# An antibody Fv against cytochrome c oxidase assembly factor 6

Let's begin on the surface that the antibody covered. On one side lay a loop bearing a phenylalanine among charged residues, and on the other a helix offering aspartate, tyrosine and glutamine side chains. Both belonged to the cytochrome c oxidase assembly factor 6 homolog of Anolis carolinensis.

The target sequence: MSAPSMKERKVCWEARDEYWKCLDESTEDAFKCEKLRCSFVKACPQQWVKYFDKRRDYLKYKAQLETGEFQPSQTTKTS

The starting Fv: VH: EVQLQESGPSLVKPSQTLSLTCSVTGVSSTNYYRNWIRKFPGNKFEYMGYISYSDFLVYNPSLKSRISFTRDTSKNQFYLKLNSVTTEDTATYYCAISSPSIWGAGTTVTVSS VL: DVVMTQSPVSLPVSLGDQASISCRSSQSLVNSNGNSLLHWFLQKPGQSPKLLIYKASERASGVPDRFSGSGSGTDFTFKISRVEAEDLGVYFCFQDRLLPYTFGGGTKLEIK

Here is the predicted structure of the unmutated complex.
């Protein structure tokens, strides 16, 4: 149960990001992203996979709330 | 081949609870968003809500006090309960997976005394 | 709720004609990635809806190239370049940008 090394973390994060990009482009169609899902699951610790899945679902939900209900702020950059 | 099939009663009395089952074959339903949608007479669709990949539940606010979703992964099924129905709940009910890109055939439910 | 307004309600055509359907949303459907989350479905009588176009302009798998979509933000158009008999039915636009997700009122494509 050791924590991933910095190199292992980077590989995991890159695999996650490729998978998430595919989901964004496919409108959450898991059929199109299955190979990238496999790579993500292999590259990351199991508990991190569960955390990232839950985080993505929550962030998508929050992004779909109407203005005035809930609006997280990103204050460090002009968008 | 991926297939979805809705099942449940076709007639429900006012004030009762409507219970529907979506049975999925060809894929594991837990890999997808699982959706419920209904179509009223007059071709008006209403999106009822979803169960996410991580089992996060989202309901249409218009139904939130009356609606619940559950699932049984061992049976590859997910479920809709709608409490306290009225004649305005008469509709064709669809389950769907993905965004929703694959739909069941739909089941017509009439609420009448 | 985002109101989705389709026009026309009914679109009579002859086979081989071009068909054009409009969908307008009461709020922008553009997400943080710049995609318009507006989709088009066809429902034939007695059948389930079938996805034709997603993200305003992307053709779903197996959908013929005579079907196309365009537009961004709040104003969207769906076109069939040459209508065939199997294209008849009711077309719906659908948005999944803002909860609750909402559908347009439908456009019935029918033979003159």

Every structure and binding outcome here was predicted by computation, and none came from an assay. Numbering runs sequentially along each chain, with no antibody scheme applied. I'll call the binder's residues heavy or light, and the others belong to the target. Each trial made one substitution in the template, meaning the best design up to that point.

## The light-chain side

Our first trial was light Leu99→Trp, in CDR-L3. The leucine had rested against target Tyr61 and Gln64, sharing a backbone hydrogen bond with the latter. The prediction was a far worse binder. No reliable pose emerged, so I can only suggest that the indole was too bulky for this spot on the helix.

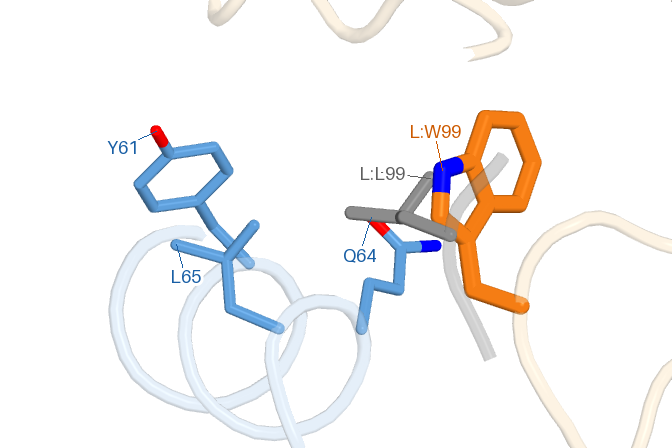
Light Leu99→Trp, with the old side chain in gray, the new one in orange, and target Tyr61, Gln64 and Leu65 in blue. These views use one predicted model apiece and draw its polar contacts as dashes; a bond that most other predictions lack is treated as absent in the text.

Next, light Tyr54→Val replaced a framework residue that hydrogen-bonded to target Lys32. The computed verdict for binding was essentially no change, and the template stayed. Valine only grazed Thr27, which suggested that the bond to the lysine contributed little in this design.

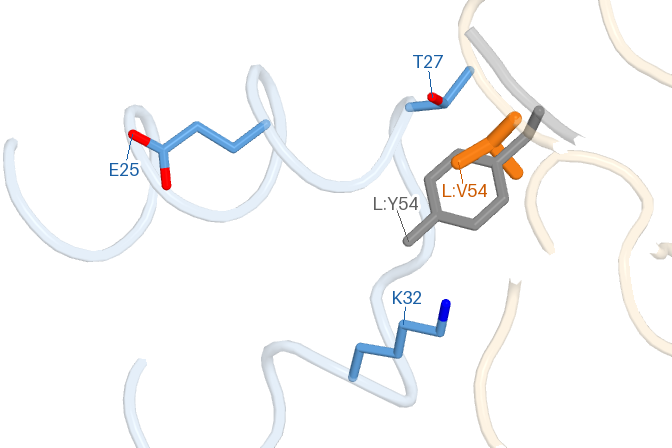
Light Tyr54→Val, with target Glu25, Thr27 and Lys32.

Back in CDR-L3, light Arg97→Lys changed a residue that hydrogen-bonded to the backbone of target Ala63. It had no appreciable effect on modelled binding and was not kept. Lysine merely brushed Ala63 and Gln64, so this bond also seemed dispensable, at least with the charge preserved.

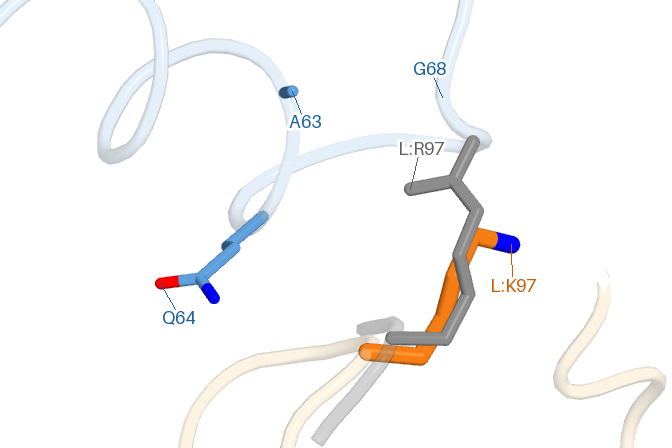
Light Arg97→Lys, with target Ala63, Gln64 and Gly68.

## CDR-H2 and CDR-L3 along the helix

Now cross to CDR-H2 for heavy Phe56→Tyr. The phenylalanine had lain against target Tyr58 and Tyr61. Predicted affinity worsened. The variant could not be placed with confidence, leaving the cause uncertain, although a hydroxyl can be costly to bury among aromatic rings without a partner.

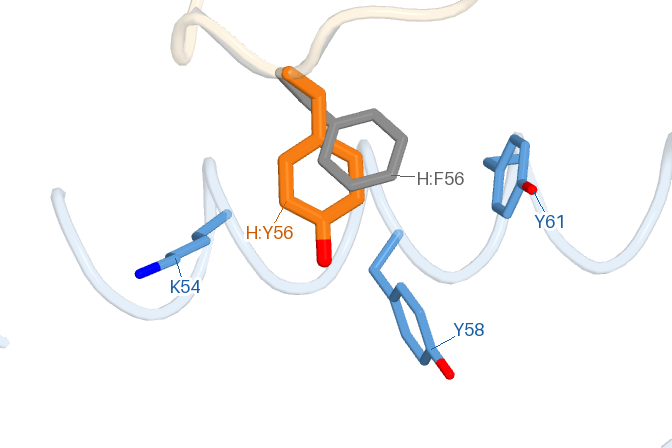
Heavy Phe56→Tyr laid onto the earlier design's pose, with target Lys54, Tyr58 and Tyr61.

In the same loop, heavy Tyr53→Asn removed a ring that only skimmed target Leu23 and Asp57. The prediction showed about the same binding, and the template stood. Asparagine kept a faint touch on Asp57, so the ring had apparently been doing little.

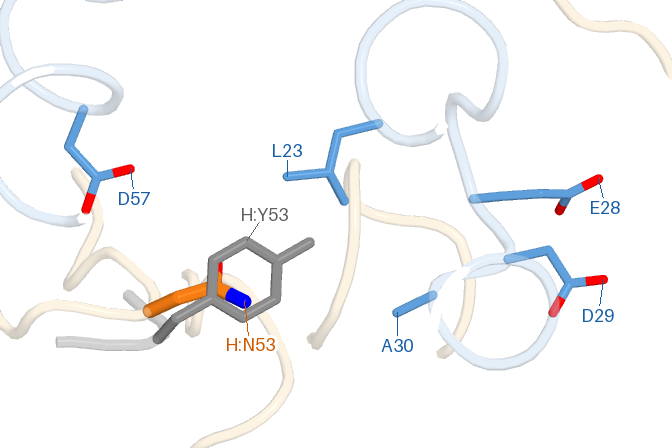
Heavy Tyr53→Asn, with target Leu23, Glu28, Asp29, Ala30 and Asp57.

Light Pro100→Leu altered a CDR-L3 residue with no lasting target contact. With leucine introduced, the computed verdict was no real change, and the proline stayed. Leucine did not engage the target either, which probably explained the indifference.

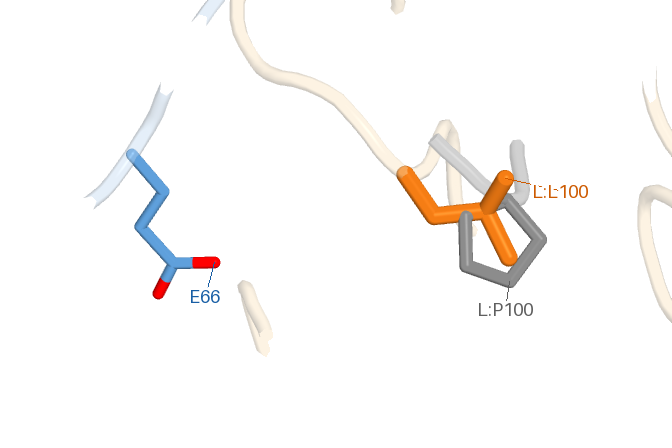
Light Pro100→Leu, with target Glu66.

Then came heavy Tyr53→Arg, replacing that same ring at the fringe of target Leu23 and Asp57. This was favorable for predicted binding, and the variant became the template. Arginine formed salt bridges with Glu28 and Asp57, plus a backbone hydrogen bond to Asp57, while light Lys55 gained contact with Thr27. A long cationic side chain could reach acids on both loop and helix, which plausibly outweighed its closeness to the positive target residues Arg37 and Arg56.

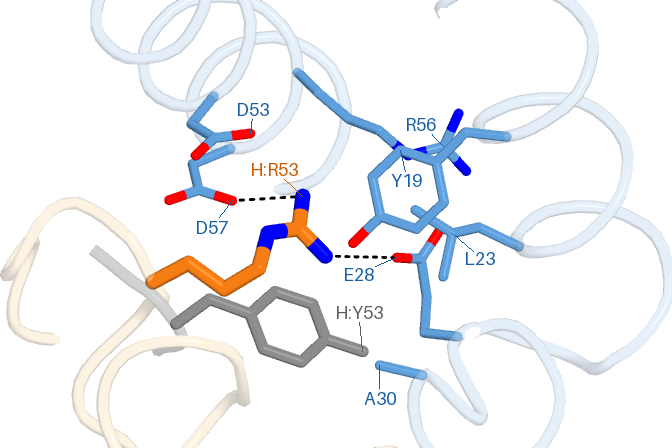
Heavy Tyr53→Arg, with target residues including Leu23, Glu28, Arg56 and Asp57.

## Around the target's Phe31 loop

In CDR-H1, heavy Tyr32→Arg replaced a ring that leaned on target Ala30 and Phe31. Predicted affinity improved, and this arginine joined the template too. It still lay against Phe31 and added a salt bridge to Glu34. Elsewhere, heavy Val27 picked up contact with Phe31, and heavy Tyr33 lost its packing against Asp57. The likely lesson was that arginine could preserve the contact with the ring while also pairing with a neighboring acid.

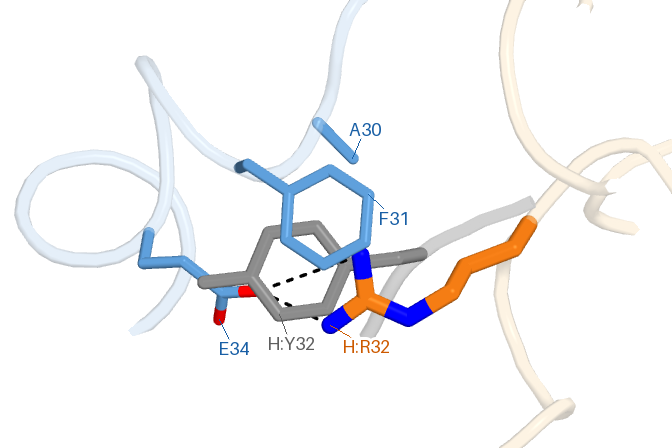
Heavy Tyr32→Arg, with target Ala30, Phe31 and Glu34.

Over in CDR-H3, heavy Ser101→Glu changed a residue that had no consistent contact with the target. The result was a better predicted binder, and it became the template. Glutamate settled against Phe31 and hydrogen-bonded to its backbone. Target Asp29 also gained a salt bridge from heavy Arg32, along with packing and a backbone hydrogen bond from heavy Tyr33. My reading is that the longer side chain steadied the target loop where its neighbors could grip it.

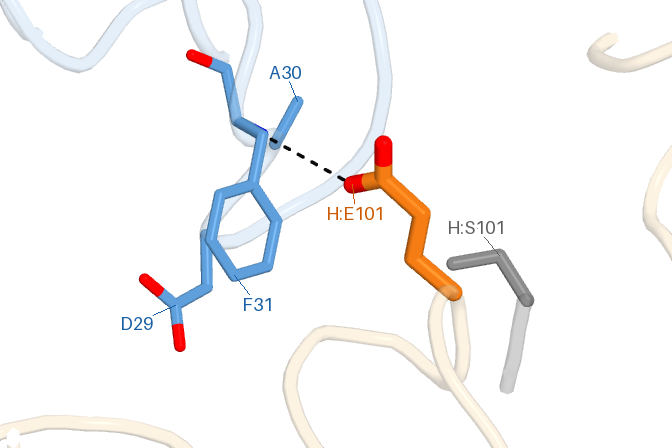
Heavy Ser101→Glu, with target Asp29, Ala30 and Phe31.

Light Tyr54→Glu returned us to the framework tyrosine, which by now touched target Ser26 and Thr27 as well as bonding to Lys32. The computed verdict was impaired binding, so the tyrosine stayed. Glutamate retained only Thr27, while heavy Val27 lost Phe31 and heavy Ser99 lost its hydrogen bond to Thr27. Remember that valine had been tolerated here, albeit in an earlier template. The trouble may therefore have been a negative charge beside the acidic stretch around Glu25.

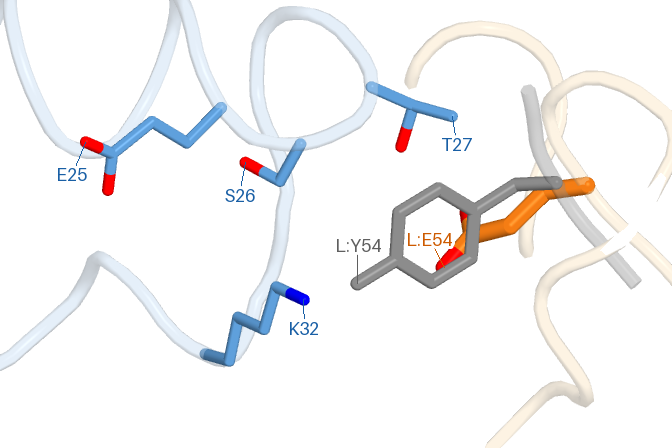
Light Tyr54→Glu, with target Glu25, Ser26, Thr27 and Lys32.

Heavy Glu101→Arg reversed the charge of the residue holding target Phe31 and its backbone. This was strongly unfavorable for modelled binding. The new arginine did make a salt bridge to Asp29, but heavy Arg32 lost its own. The Phe31 contacts from this position and from heavy Val27 vanished, and heavy Tyr33 let go of Glu28. It looked as though two arginines had competed for one acid while the backbone anchor was given up.

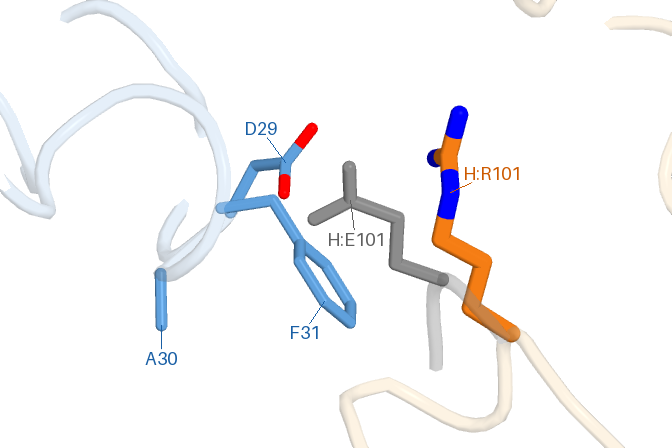
Heavy Glu101→Arg, with target Asp29, Ala30 and Phe31.

Heavy Glu101→Phe put a ring in place of the same glutamate on target Phe31. Predicted affinity fell, and the template kept glutamate. The new ring found no stable partner on the target. Heavy Pro100 gained Thr27 and light Leu98 gained Gln64, but heavy Arg32 lost its bridge to Asp29, heavy Tyr33 its packing on Asp57, and heavy Ile97 its contact with Phe31. Neither replacement kept the backbone hydrogen bond, which pointed to that bond as glutamate's likely contribution.

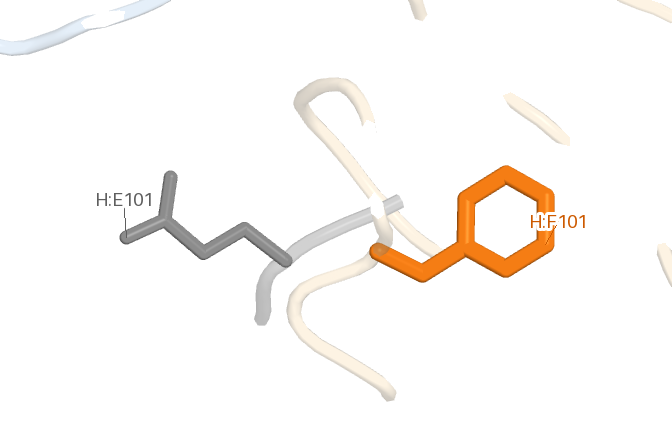
Heavy Glu101→Phe, with the old binder laid onto the new pose and no target residue near enough to be drawn.

## The helix and its border with the loop

Now consider heavy Arg53→Gln. In this template the arginine formed a salt bridge with target Asp29, lay against both Asp29 and the like-charged Arg37, hydrogen-bonded to Tyr19, and made a backbone hydrogen bond to Asp57. The prediction was a worse binder. Glutamine kept the backbone bond and still touched Asp29, but the salt bridge and the Tyr19 bond went, as did the packing of heavy Tyr33 against Glu28 and Asp29. Polarity without charge was apparently not enough.

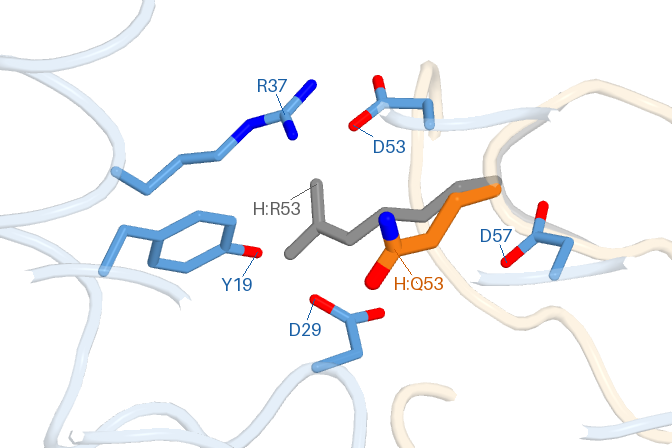
Heavy Arg53→Gln, with target Tyr19, Asp29, Arg37, Asp53 and Asp57.

In CDR-L3, light Asp96→Thr changed a residue that made a backbone hydrogen bond to target Gln64. With threonine in place, the computed verdict for binding was impairment, and the aspartate stayed. That bond survived, and the one loss was over on the other chain, between heavy Tyr33 and Asp29. The contacts did not really explain this result.

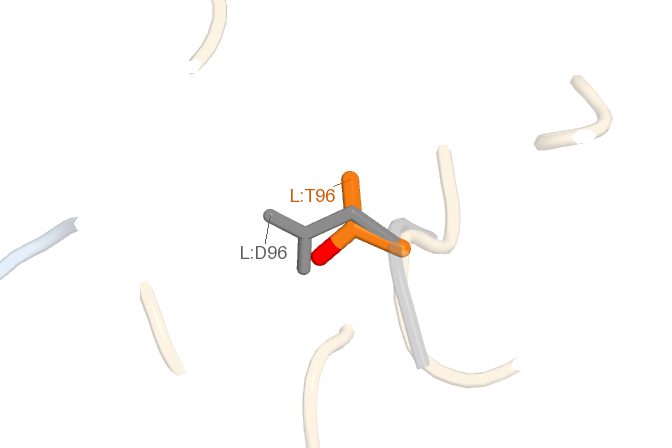
Light Asp96→Thr, with no target residue close enough to be drawn.

Heavy Arg53→Tyr restored the starting residue where arginine had engaged target Tyr19, Asp29, Arg37 and Asp57. The reversal was unfavorable for predicted binding. Tyrosine rested on Asp53 and Asp57, while heavy Asn31 gained Arg37 and light Leu98 gained Gln64. However, heavy Arg32 lost its bridge to Asp29, and heavy Tyr33 and heavy Ser52 lost their packing against Asp57. The new contacts seemed a poor exchange for the charge pairing at Asp29.

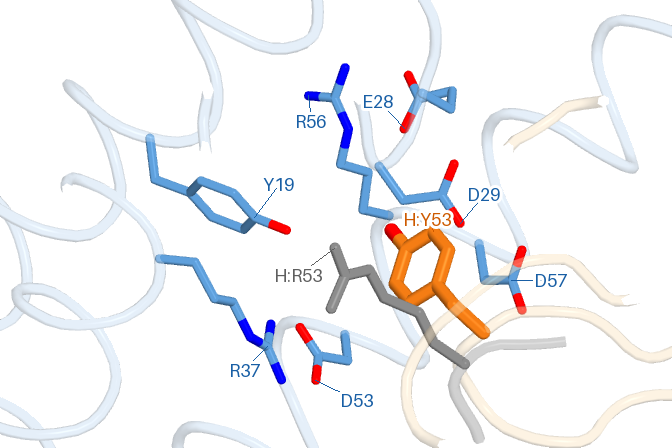
Heavy Arg53→Tyr, with target residues including Asp29, Arg37, Asp53 and Asp57.

Heavy Arg53→Trp placed a larger ring at that same site by target Tyr19 and Asp29. Predicted affinity dropped sharply, and arginine remained in the template. Tryptophan pressed against Tyr19, Leu23, Asp29 and Arg56, and the binder's pose shifted. Heavy Ser98 gained a hydrogen bond to Asp29, light Lys55 gained one to the Ser26 backbone, and light Leu98 reached Gln64. Against that, heavy Arg32 again lost its Asp29 bridge, and heavy Tyr33 no longer packed against Asp29 or Asp57. Bulk probably compounded the missing charge by displacing its neighbors.

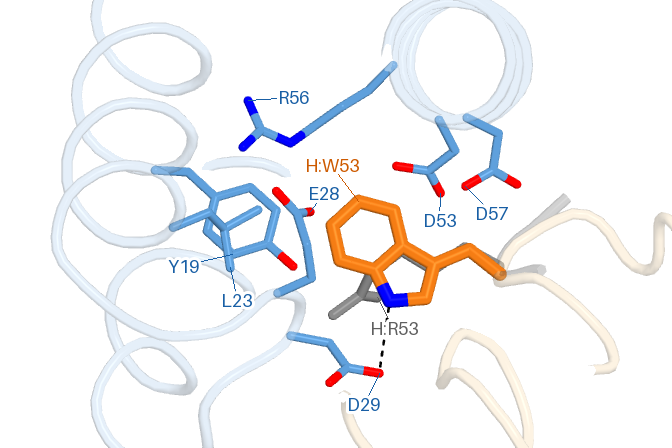
Heavy Arg53→Trp, with target residues including Tyr19, Leu23, Asp29 and Arg56.

Heavy Phe56→Tyr then came up again, in a template where the phenylalanine lay against target Tyr61 alone. It gave a worse predicted binder and was not kept. This time there was a pose to inspect, and the tyrosine had left Tyr61 for Gln74. The hydroxyl may have favored more polar surroundings at the expense of the aromatic contact.

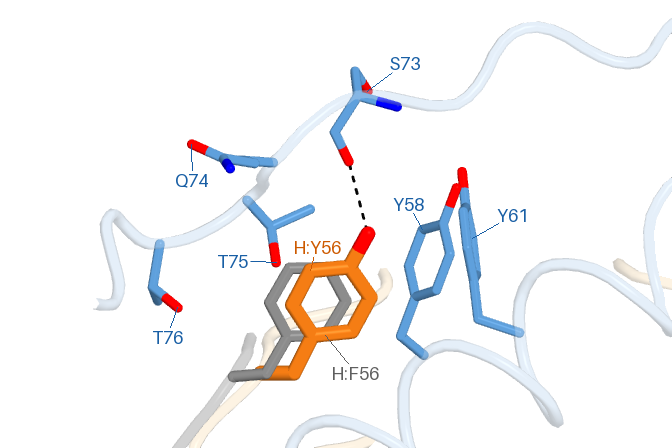
Heavy Phe56→Tyr, with target residues including Tyr58, Tyr61 and Gln74.

## The whole interface

The best design carried heavy Tyr32→Arg, heavy Tyr53→Arg and heavy Ser101→Glu, with the light chain unchanged. Its predicted binding was far better than that of the starting Fv, although confidence in the modelled interface was only moderate.

The final sequence: VH: EVQLQESGPSLVKPSQTLSLTCSVTGVSSTNRYRNWIRKFPGNKFEYMGYISRSDFLVYNPSLKSRISFTRDTSKNQFYLKLNSVTTEDTATYYCAISSPEIWGAGTTVTVSS VL: DVVMTQSPVSLPVSLGDQASISCRSSQSLVNSNGNSLLHWFLQKPGQSPKLLIYKASERASGVPDRFSGSGSGTDFTFKISRVEAEDLGVYFCFQDRLLPYTFGGGTKLEIK

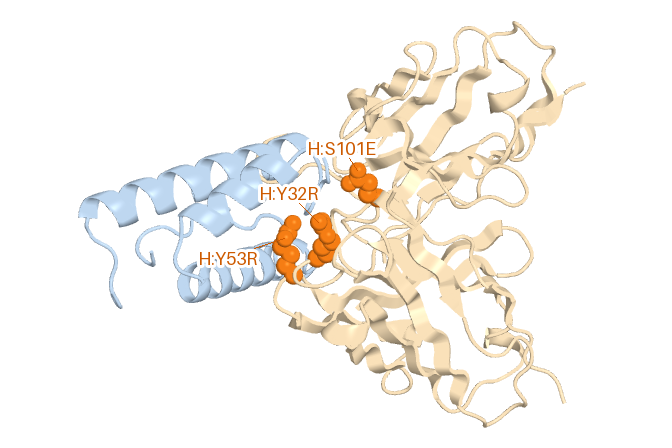
The whole final complex, with the target in pale blue, the binder in pale orange, and the side chains that differ from the start as orange spheres.

So what did this target want? At its loop, the predictions favored surrounding Phe31 with nonpolar side chains, heavy Val27, Ile97 and Ile102, while pairing the nearby acids with long positive ones. Heavy Arg32 served Asp29 and Glu34, and heavy Arg53 served Asp29 and Tyr19. At heavy position 101 they favored glutamate, a hydrogen-bond acceptor able to reach the Phe31 backbone.

Along the helix, the favored design kept the hydroxyl-bearing heavy Tyr33, Ser52 and Ser54 around target Asp57, and the hydrophobic heavy Phe56, heavy Val58 and light Leu99 on Tyr61. Light Asp96, Leu99 and Tyr101 held target Gln64.

The predictions argued against tryptophan at light 99, an added hydroxyl at heavy 56, glutamate at light 54 and threonine at light 96. They also disfavored trading heavy Arg53 for a neutral or aromatic residue, or heavy Glu101 for phenylalanine or arginine. Even on this acidic surface, added positive charge appeared to help only where it reached an acid without displacing a partner already there.